Interviewer: The starting design is a nanobody against a DUF1937 family protein.

The target is: MSFWYLATPYSLYAGGIDAAFRAACEQAAILLRSGIAVLSPIAHSHPISIHGGIDPLSHAIWLKADAPFMAAANGLIVCKLPGWTESYGVAEEIKAFEAMGKRVHYMQPGVVPAALLPDPEVLTATTCPLEMLG

The nanobody is: QVQLQESGGGLVQAGGSLRLSCAASGTFFRIAIAGWYRQAPGKEREFVAAIDRGGLTFYADSVKGRFTISRDNAKNTVYLQMNSLKPEDTAVYYCAVKALDLGGRREGFYWGQGTQVTVSS

Structure prediction before any mutation:
């Protein structure tokens, strides 16, 4: 079983980082409802920062914490929420996944990437990895 | 480029108060998240407090209830009000920000040079 890593902007998001967290959760939920396993690093890290008192500015802590998840992920899904092109974190995630030779898919908010959706002609296939079902 | 200048440090008696300021300057920038770190002699730099553009605040457990972070977006200035100071708060305090440099079109991370806070018993 594998999963996709969901990249969304955080610090530059309109309305602040709580709004960024909610948007990340909303996009992750859309993917999950479509049968696509995803991990949103923001959905993971934001409540830990809030309730665990971990530094929201520290790239070092979160880069180290995220590295095993990025390594285990099948590839990257970049959601084009406002601020995604200016986001340092999103840019670094794209570079990392490209350097690993892993696929990067782009999505408009609310729109599941067509490449990840199940192929109707192959509905009885049961041995494909999750990334191949899309 | 964004440049950060801390001020307001100094010597204070235990139980006293200090207010640190961090003024950000430069052209074509916007601060997303700003914060304070501190480093005592022989120790690693540690997180103190942060505030995002919407006013959401974060504090290290060691300063909760005693320190208050705030920002004035019109002045591009971040403040740290430090009350009930203890000798353990003695450190160099550094301002840090994540800011969008509109000339570079991507957010960057910037540090100040630090201001000394000394709390005597």
């Amino acid at each position: 079983m594998s999963f996709w890593y969901l990249a969304t902007p955080y610090s530059l998001y309109a309305g602040g980082i709580d709004a960024a967290f909610r948007a990340a959760c909303e996009q992750a939920a859309i993917l999950l409802r479509s049968g696509i396993a995803v991990l949103s690093p923001i959905a993971h890290s934001h409540p830990i920062s809030i309730h665990g008192g971990i530094d929201p500015l520290s790239h070092a802590i979160w880069l180290k914490a995220d590295a095993p998840f990025m390594a285990a992920a099948n590839g990257l899904i970049v959601c084009k929420l406002p601020g995604w092109t200016e986001s340092y974190g999103v840019a670094e995630e794209i570079k990392a996944f490209e350097a690993m030779g892993k696929r990067v898919h782009y999505m408009q908010p609310g729109v599941v990437p067509a490449a990840l959706l199940p192929d109707p002609e192959v509905l009885t296939a049961t041995t494909c990895p999750l990334e191949m079902l899309g | 480029q964004v440049q950060l200048q801390e001020s307001g440090g100094g010597l204070v008696q235990a139980g006293g108060s200090l207010r640190l300021s961090c003024a950000a300057s430069g052209t074509f920038f916007r601060i997303a998240i700003a914060g304070w770190y501190r480093q005592a002699p022989g120790k690693e730099r540690e997180f103190v407090a942060a505030i995002d553009r919407g006013g959401l605040t974060f504090y290290a457990d060691s300063v909760k209830g005693r320190f208050t972070i705030s920002r004035d977006n019109a002045k591009n200035t971040v403040y740290l009000q430090m009350n009930s100071l203890k000798p353990e708060d003695t450190a160099v305090y550094y301002c840090a920000v994540k800011a969008l440099d509109l000339g570079g079109r991507r957010e960057g991370f910037y540090w100040g040079q630090g201001t000394q806070v000394t709390v005597s018993s």

How does it sit?

Designer: Every structure and binding effect described here is a computational prediction rather than a measurement. Numbering is sequential along each chain, without an antibody scheme. In the binder's CDR1, A32 and I33 rest against target S11. CDR2 gathers around target I17 and P56, while CDR3 reaches L12, L57, E86 and Y88. The binder's framework also takes part, with Y37 hydrogen bonding to target D55.

Interviewer: Call the best design so far the parent. With the replacement I33E, how would the binder fare against it?

Designer: Likely far worse. Binder I33 lies against target S11 and L57, and with glutamate there is no reliable pose. Burying a charge beside a leucine is a plausible cause.

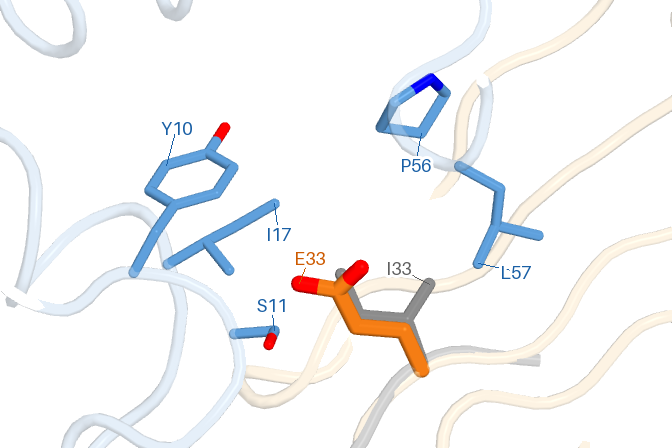
I33E laid onto the parent's pose, with the old side chain gray, the new one orange, and target residues including S11 and L57 blue. These views use one predicted model apiece and draw its polar contacts as dashes; the description keeps to bonds found in a majority of the models.

Interviewer: Does L56I cost us any binding?

Designer: No, predicted binding holds about level. Binder L56 touches target I17. Isoleucine keeps that contact and adds D18 and I50, while binder R53 loses its hydrogen bond to the target L12 backbone. Either hydrophobic shape seems acceptable, and the parent stays.

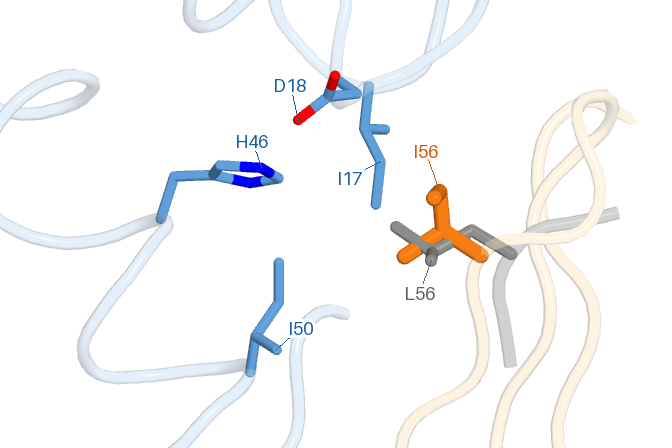
L56I with target I17, D18 and I50.

Interviewer: How does binding shift, if at all, with A32Y?

Designer: It shifts downward in the prediction. The binder's small alanine sits against target S11, and the tyrosine variant cannot be placed with confidence. There may be too little room for a ring.

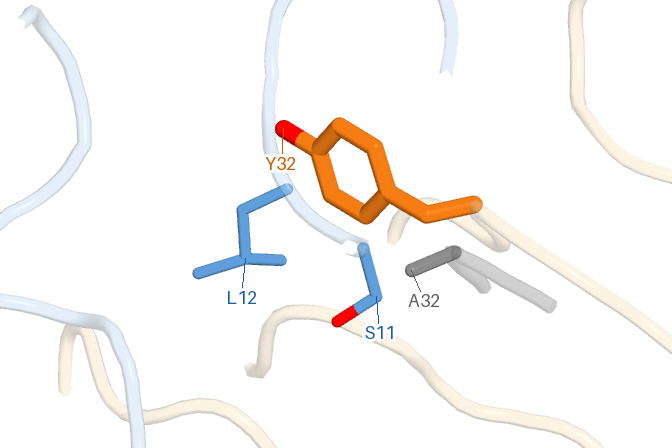
A32Y with target S11 and L12.

Interviewer: This step combines A50L, R53Q and F109L. How would it compare with the parent?

Designer: Likely far better, and it becomes the new parent. Binder L50 meets target P56 as alanine does, but offers the proline ring more hydrophobic surface. Q53 keeps arginine's hydrogen bond to the target L12 backbone and adds one to the Y13 backbone. L109 gives up phenylalanine's steady contact with target L57. Among other shifts, binder K98 gains a hydrogen bond to target S11. The replacements arrive together, so none can take the credit alone.

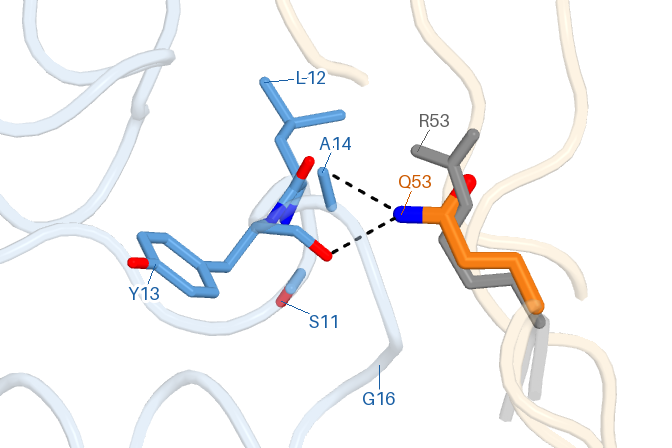
R53Q with target L12, Y13 and their neighbours.

Interviewer: Is there a cost to making L50W, Q53V and R105K together?

Designer: Yes, predicted binding falls. Binder W50 reaches beyond target P56 to I17 and I50, while F58 loses P56. V53 has no side-chain group for glutamine's hydrogen bonds, and position 105 only grazes the target either way. Binder K98 also loses its bond to target S11. Crowding or lost polar contacts could be responsible, but this step cannot separate them.

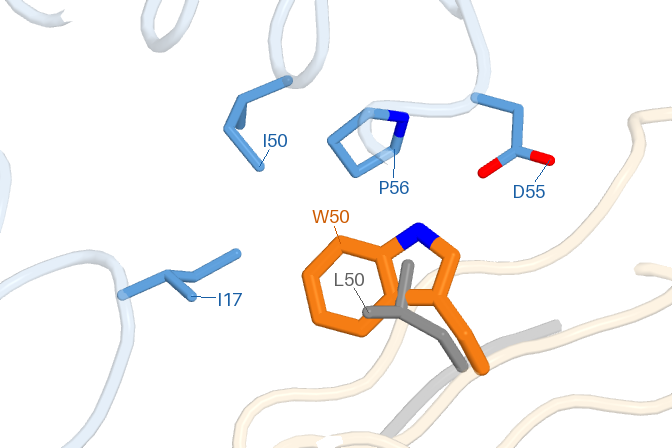
L50W with target I17, I50 and P56.

Interviewer: Which way, if either, does F58L move binding?

Designer: Upward, by prediction, so L58 is carried forward. The phenylalanine touches target I50, G53 and P56, whereas leucine keeps only P56. Binder L56 moves from target I17 to I50, and K98 loses its bond to target S11 here too. A smaller side chain may fit more easily, but the contacts don't explain the gain.

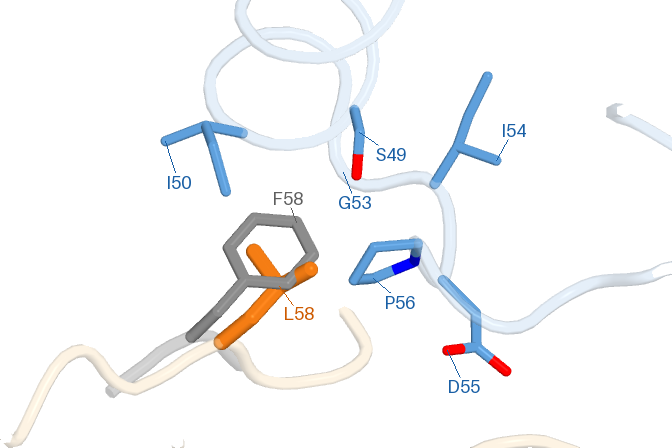
F58L with target I50, G53 and P56.

Interviewer: Were the binder to carry G35Y, how would it fare?

Designer: Likely better, and Y35 joins the parent. Glycine at this CDR1 position makes no lasting contact, while tyrosine lies against target L57. Binder Y37 gains packing and a backbone hydrogen bond with that same leucine, and F47 regains target P56, although I33 lets go of L57. The ring probably fills an empty space beside the target's loop.

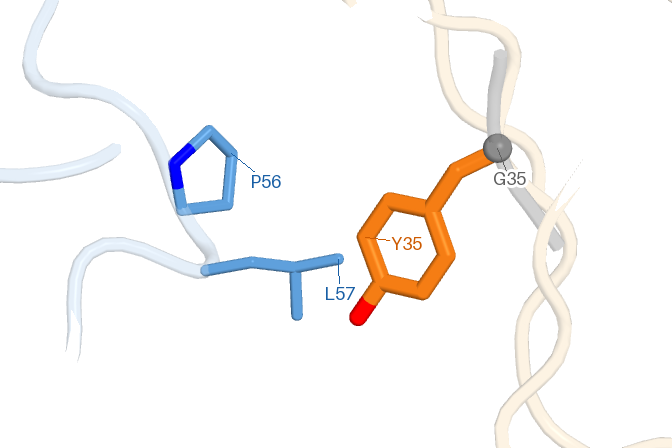
G35Y with target P56 and L57.

Interviewer: Does G54Y cost anything?

Designer: Yes, a great deal of predicted binding. Binder G54 only brushes target G15 and G16. Tyrosine covers both, plus A14, and hydrogen bonds to the G15 backbone. Meanwhile binder A32 loses target L12, D52 trades G16 for I17, and Q53 loses its bond to the Y13 backbone. Perhaps CDR2 needs glycine's backbone freedom more than it needs added contacts.

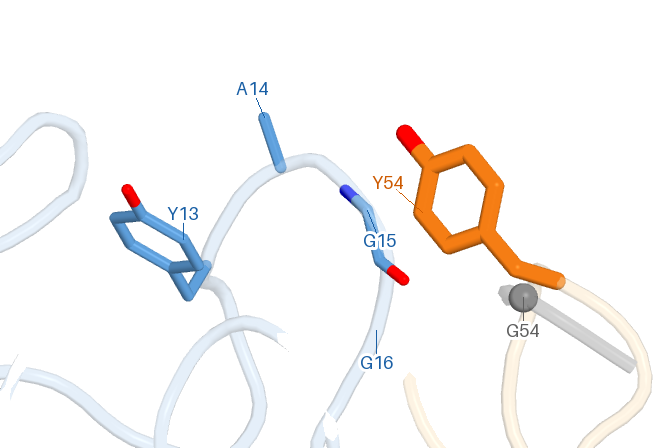
G54Y with target A14, G15 and G16.

Interviewer: Can you tell me whether binding shifts with Q53G?

Designer: It stays about the same in the prediction, so the parent keeps Q53. Glycine removes the hydrogen bond to the target Y13 backbone and offers no steady contact in return. That suggests the bond is worth little here, and its loss alone is unlikely to explain G54Y.

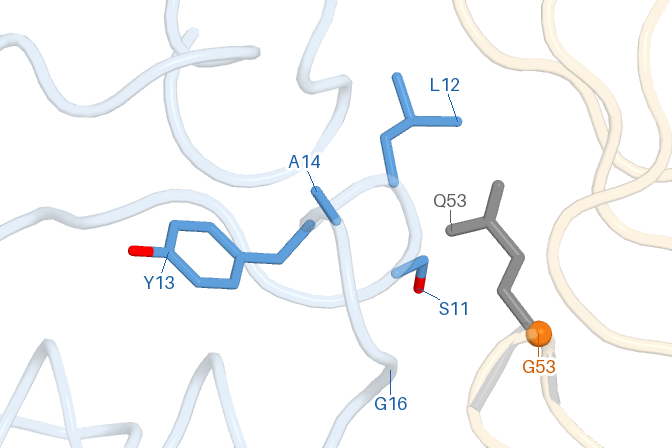
Q53G with target L12, Y13 and A14.

Interviewer: How would L56E do relative to the parent?

Designer: Likely far worse. In the current parent, binder L56 rests on target I17, and glutamate finds no stable partner. Since isoleucine is tolerated in the earlier step, the need seems to be for hydrophobic cover. Nearby target D18 may also repel the new charge.

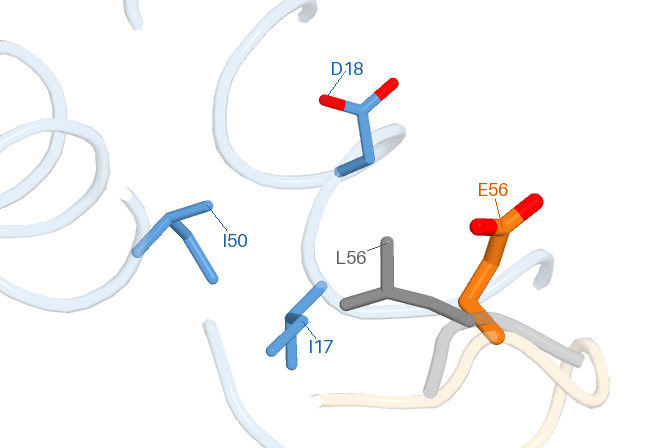
L56E with target I17, D18 and I50.

Interviewer: Do we give up any binding with D52E?

Designer: Yes, the modelled binding drops. Binder D52 sits against target G16 and hydrogen bonds to the I17 backbone. Glutamate keeps both and adds packing against I17, so the contacts don't account for the loss. The longer side chain might pay more to hold the same bond.

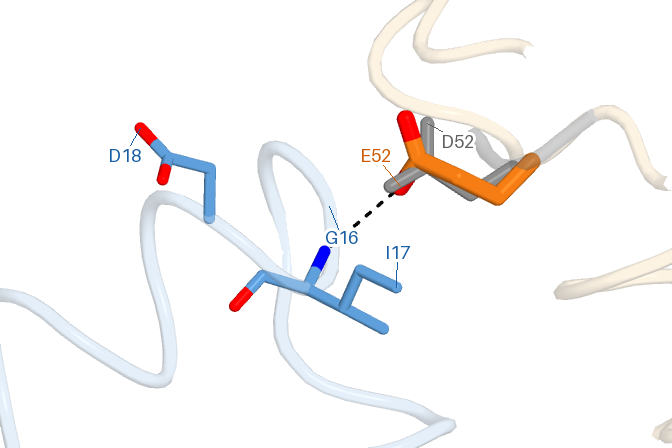
D52E with target G16, I17 and D18.

Interviewer: What shift, if any, comes with L58W?

Designer: A predicted shift downward. Binder L58 now contacts target I50, and tryptophan touches both I50 and H51. With leucine also favored over phenylalanine, this spot appears to suit a modest aliphatic side chain more than a broad ring.

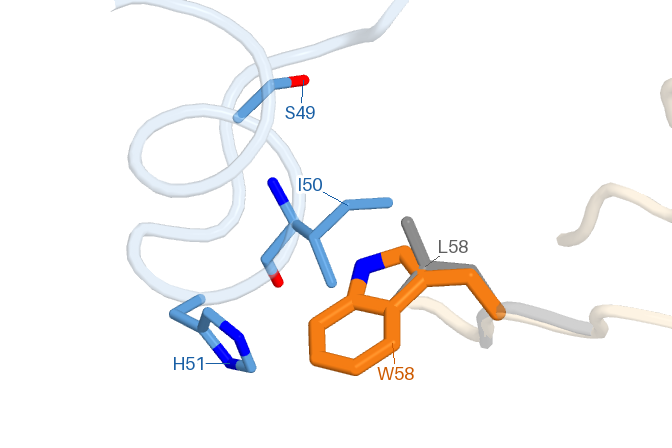
L58W with target S49, I50 and H51.

Interviewer: How would a binder carrying A99M compare?

Designer: Likely on par with the parent, which is kept. Alanine and methionine at this CDR3 position both merely skim target L12, so the extra length seems to find nothing useful.

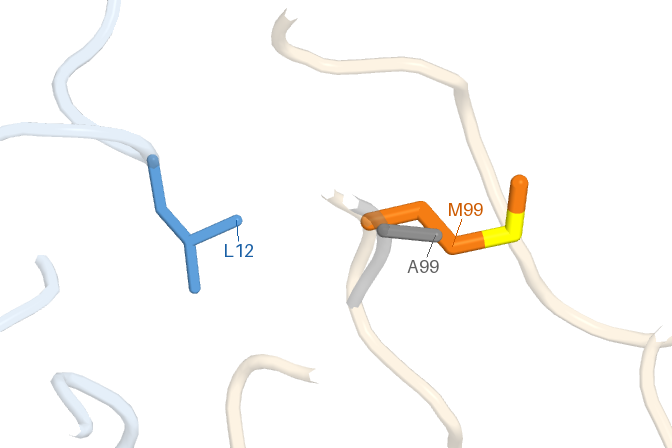
A99M with target L12.

Interviewer: Does K98V carry any cost?

Designer: Yes, a large predicted loss. Binder K98 hydrogen bonds to target S11, and the valine variant has no trustworthy pose. Valine lacks lysine's reach and charged tip. Because F58L comes out ahead despite losing that bond, more than the bond is probably at stake, perhaps the shape of CDR3.

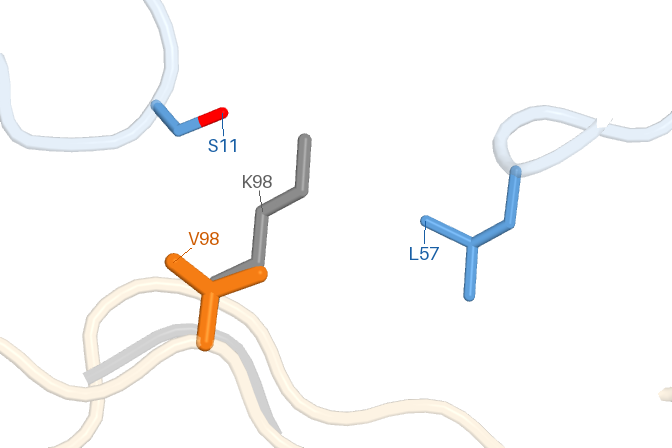
K98V laid onto the parent's pose, with target S11 and L57.

Interviewer: How does binding shift, if at all, with E107W?

Designer: Sharply downward in the prediction. Binder E107 lies against target L12 and Y88 and hydrogen bonds to the backbones of E86 and Y88. Tryptophan keeps the packing and a bond to E86, but loses the bond to Y88. Binder K98 also loses its bond to target S11, and L100 its contact with L12. The bulky ring probably unsettles an arrangement that glutamate supports.

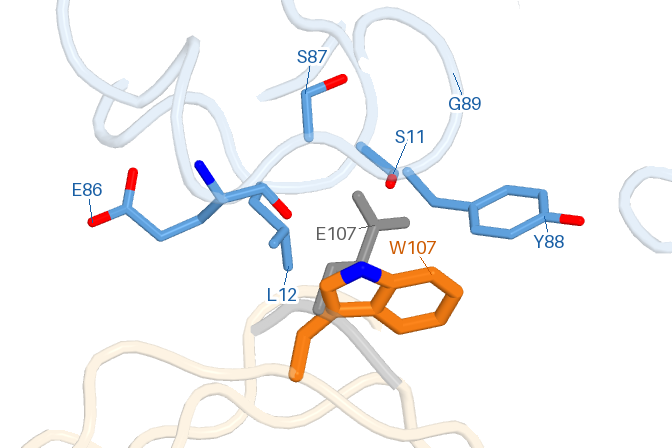
E107W with target S11, L12, E86 and Y88.

Interviewer: Which design comes out best overall?

Designer: The one carrying G35Y, A50L, R53Q, F58L and F109L: QVQLQESGGGLVQAGGSLRLSCAASGTFFRIAIAYWYRQAPGKEREFVALIDQGGLTLYADSVKGRFTISRDNAKNTVYLQMNSLKPEDTAVYYCAVKALDLGGRREGLYWGQGTQVTVSS

It is predicted to bind far better than the start, with a confidently modelled interface.

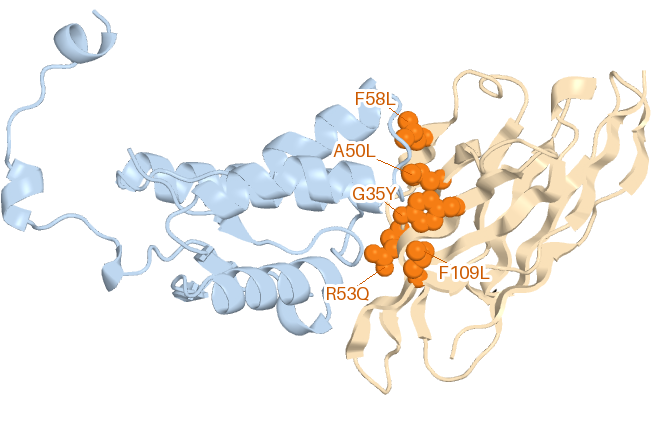
The whole final complex, with the target pale blue, the binder pale orange, and side chains that differ from the start as orange spheres.

Interviewer: What does this target want from a binder?

Designer: The predictions favor hydrophobic cover over two patches. On the target's loop, L57 is surrounded by binder Y35, Y37, L109 and W111, and P56 by F47 and L50. On its helices, I17 and I50 suit medium aliphatic side chains at binder positions 56 and 58.

They also favor keeping particular polar partners: binder D52 for the target I17 backbone, K98 for S11, and E107 for the backbone at E86 and Y88. Binder positions 53 and 99 look more forgiving, though few replacements test them.

They argue against negative charge at binder 33 and 56, and against large rings at 32, 54, 58 and 107. A ring helps at 35, where there seems to be space to fill, but touching more of the target is no guarantee of better predicted binding.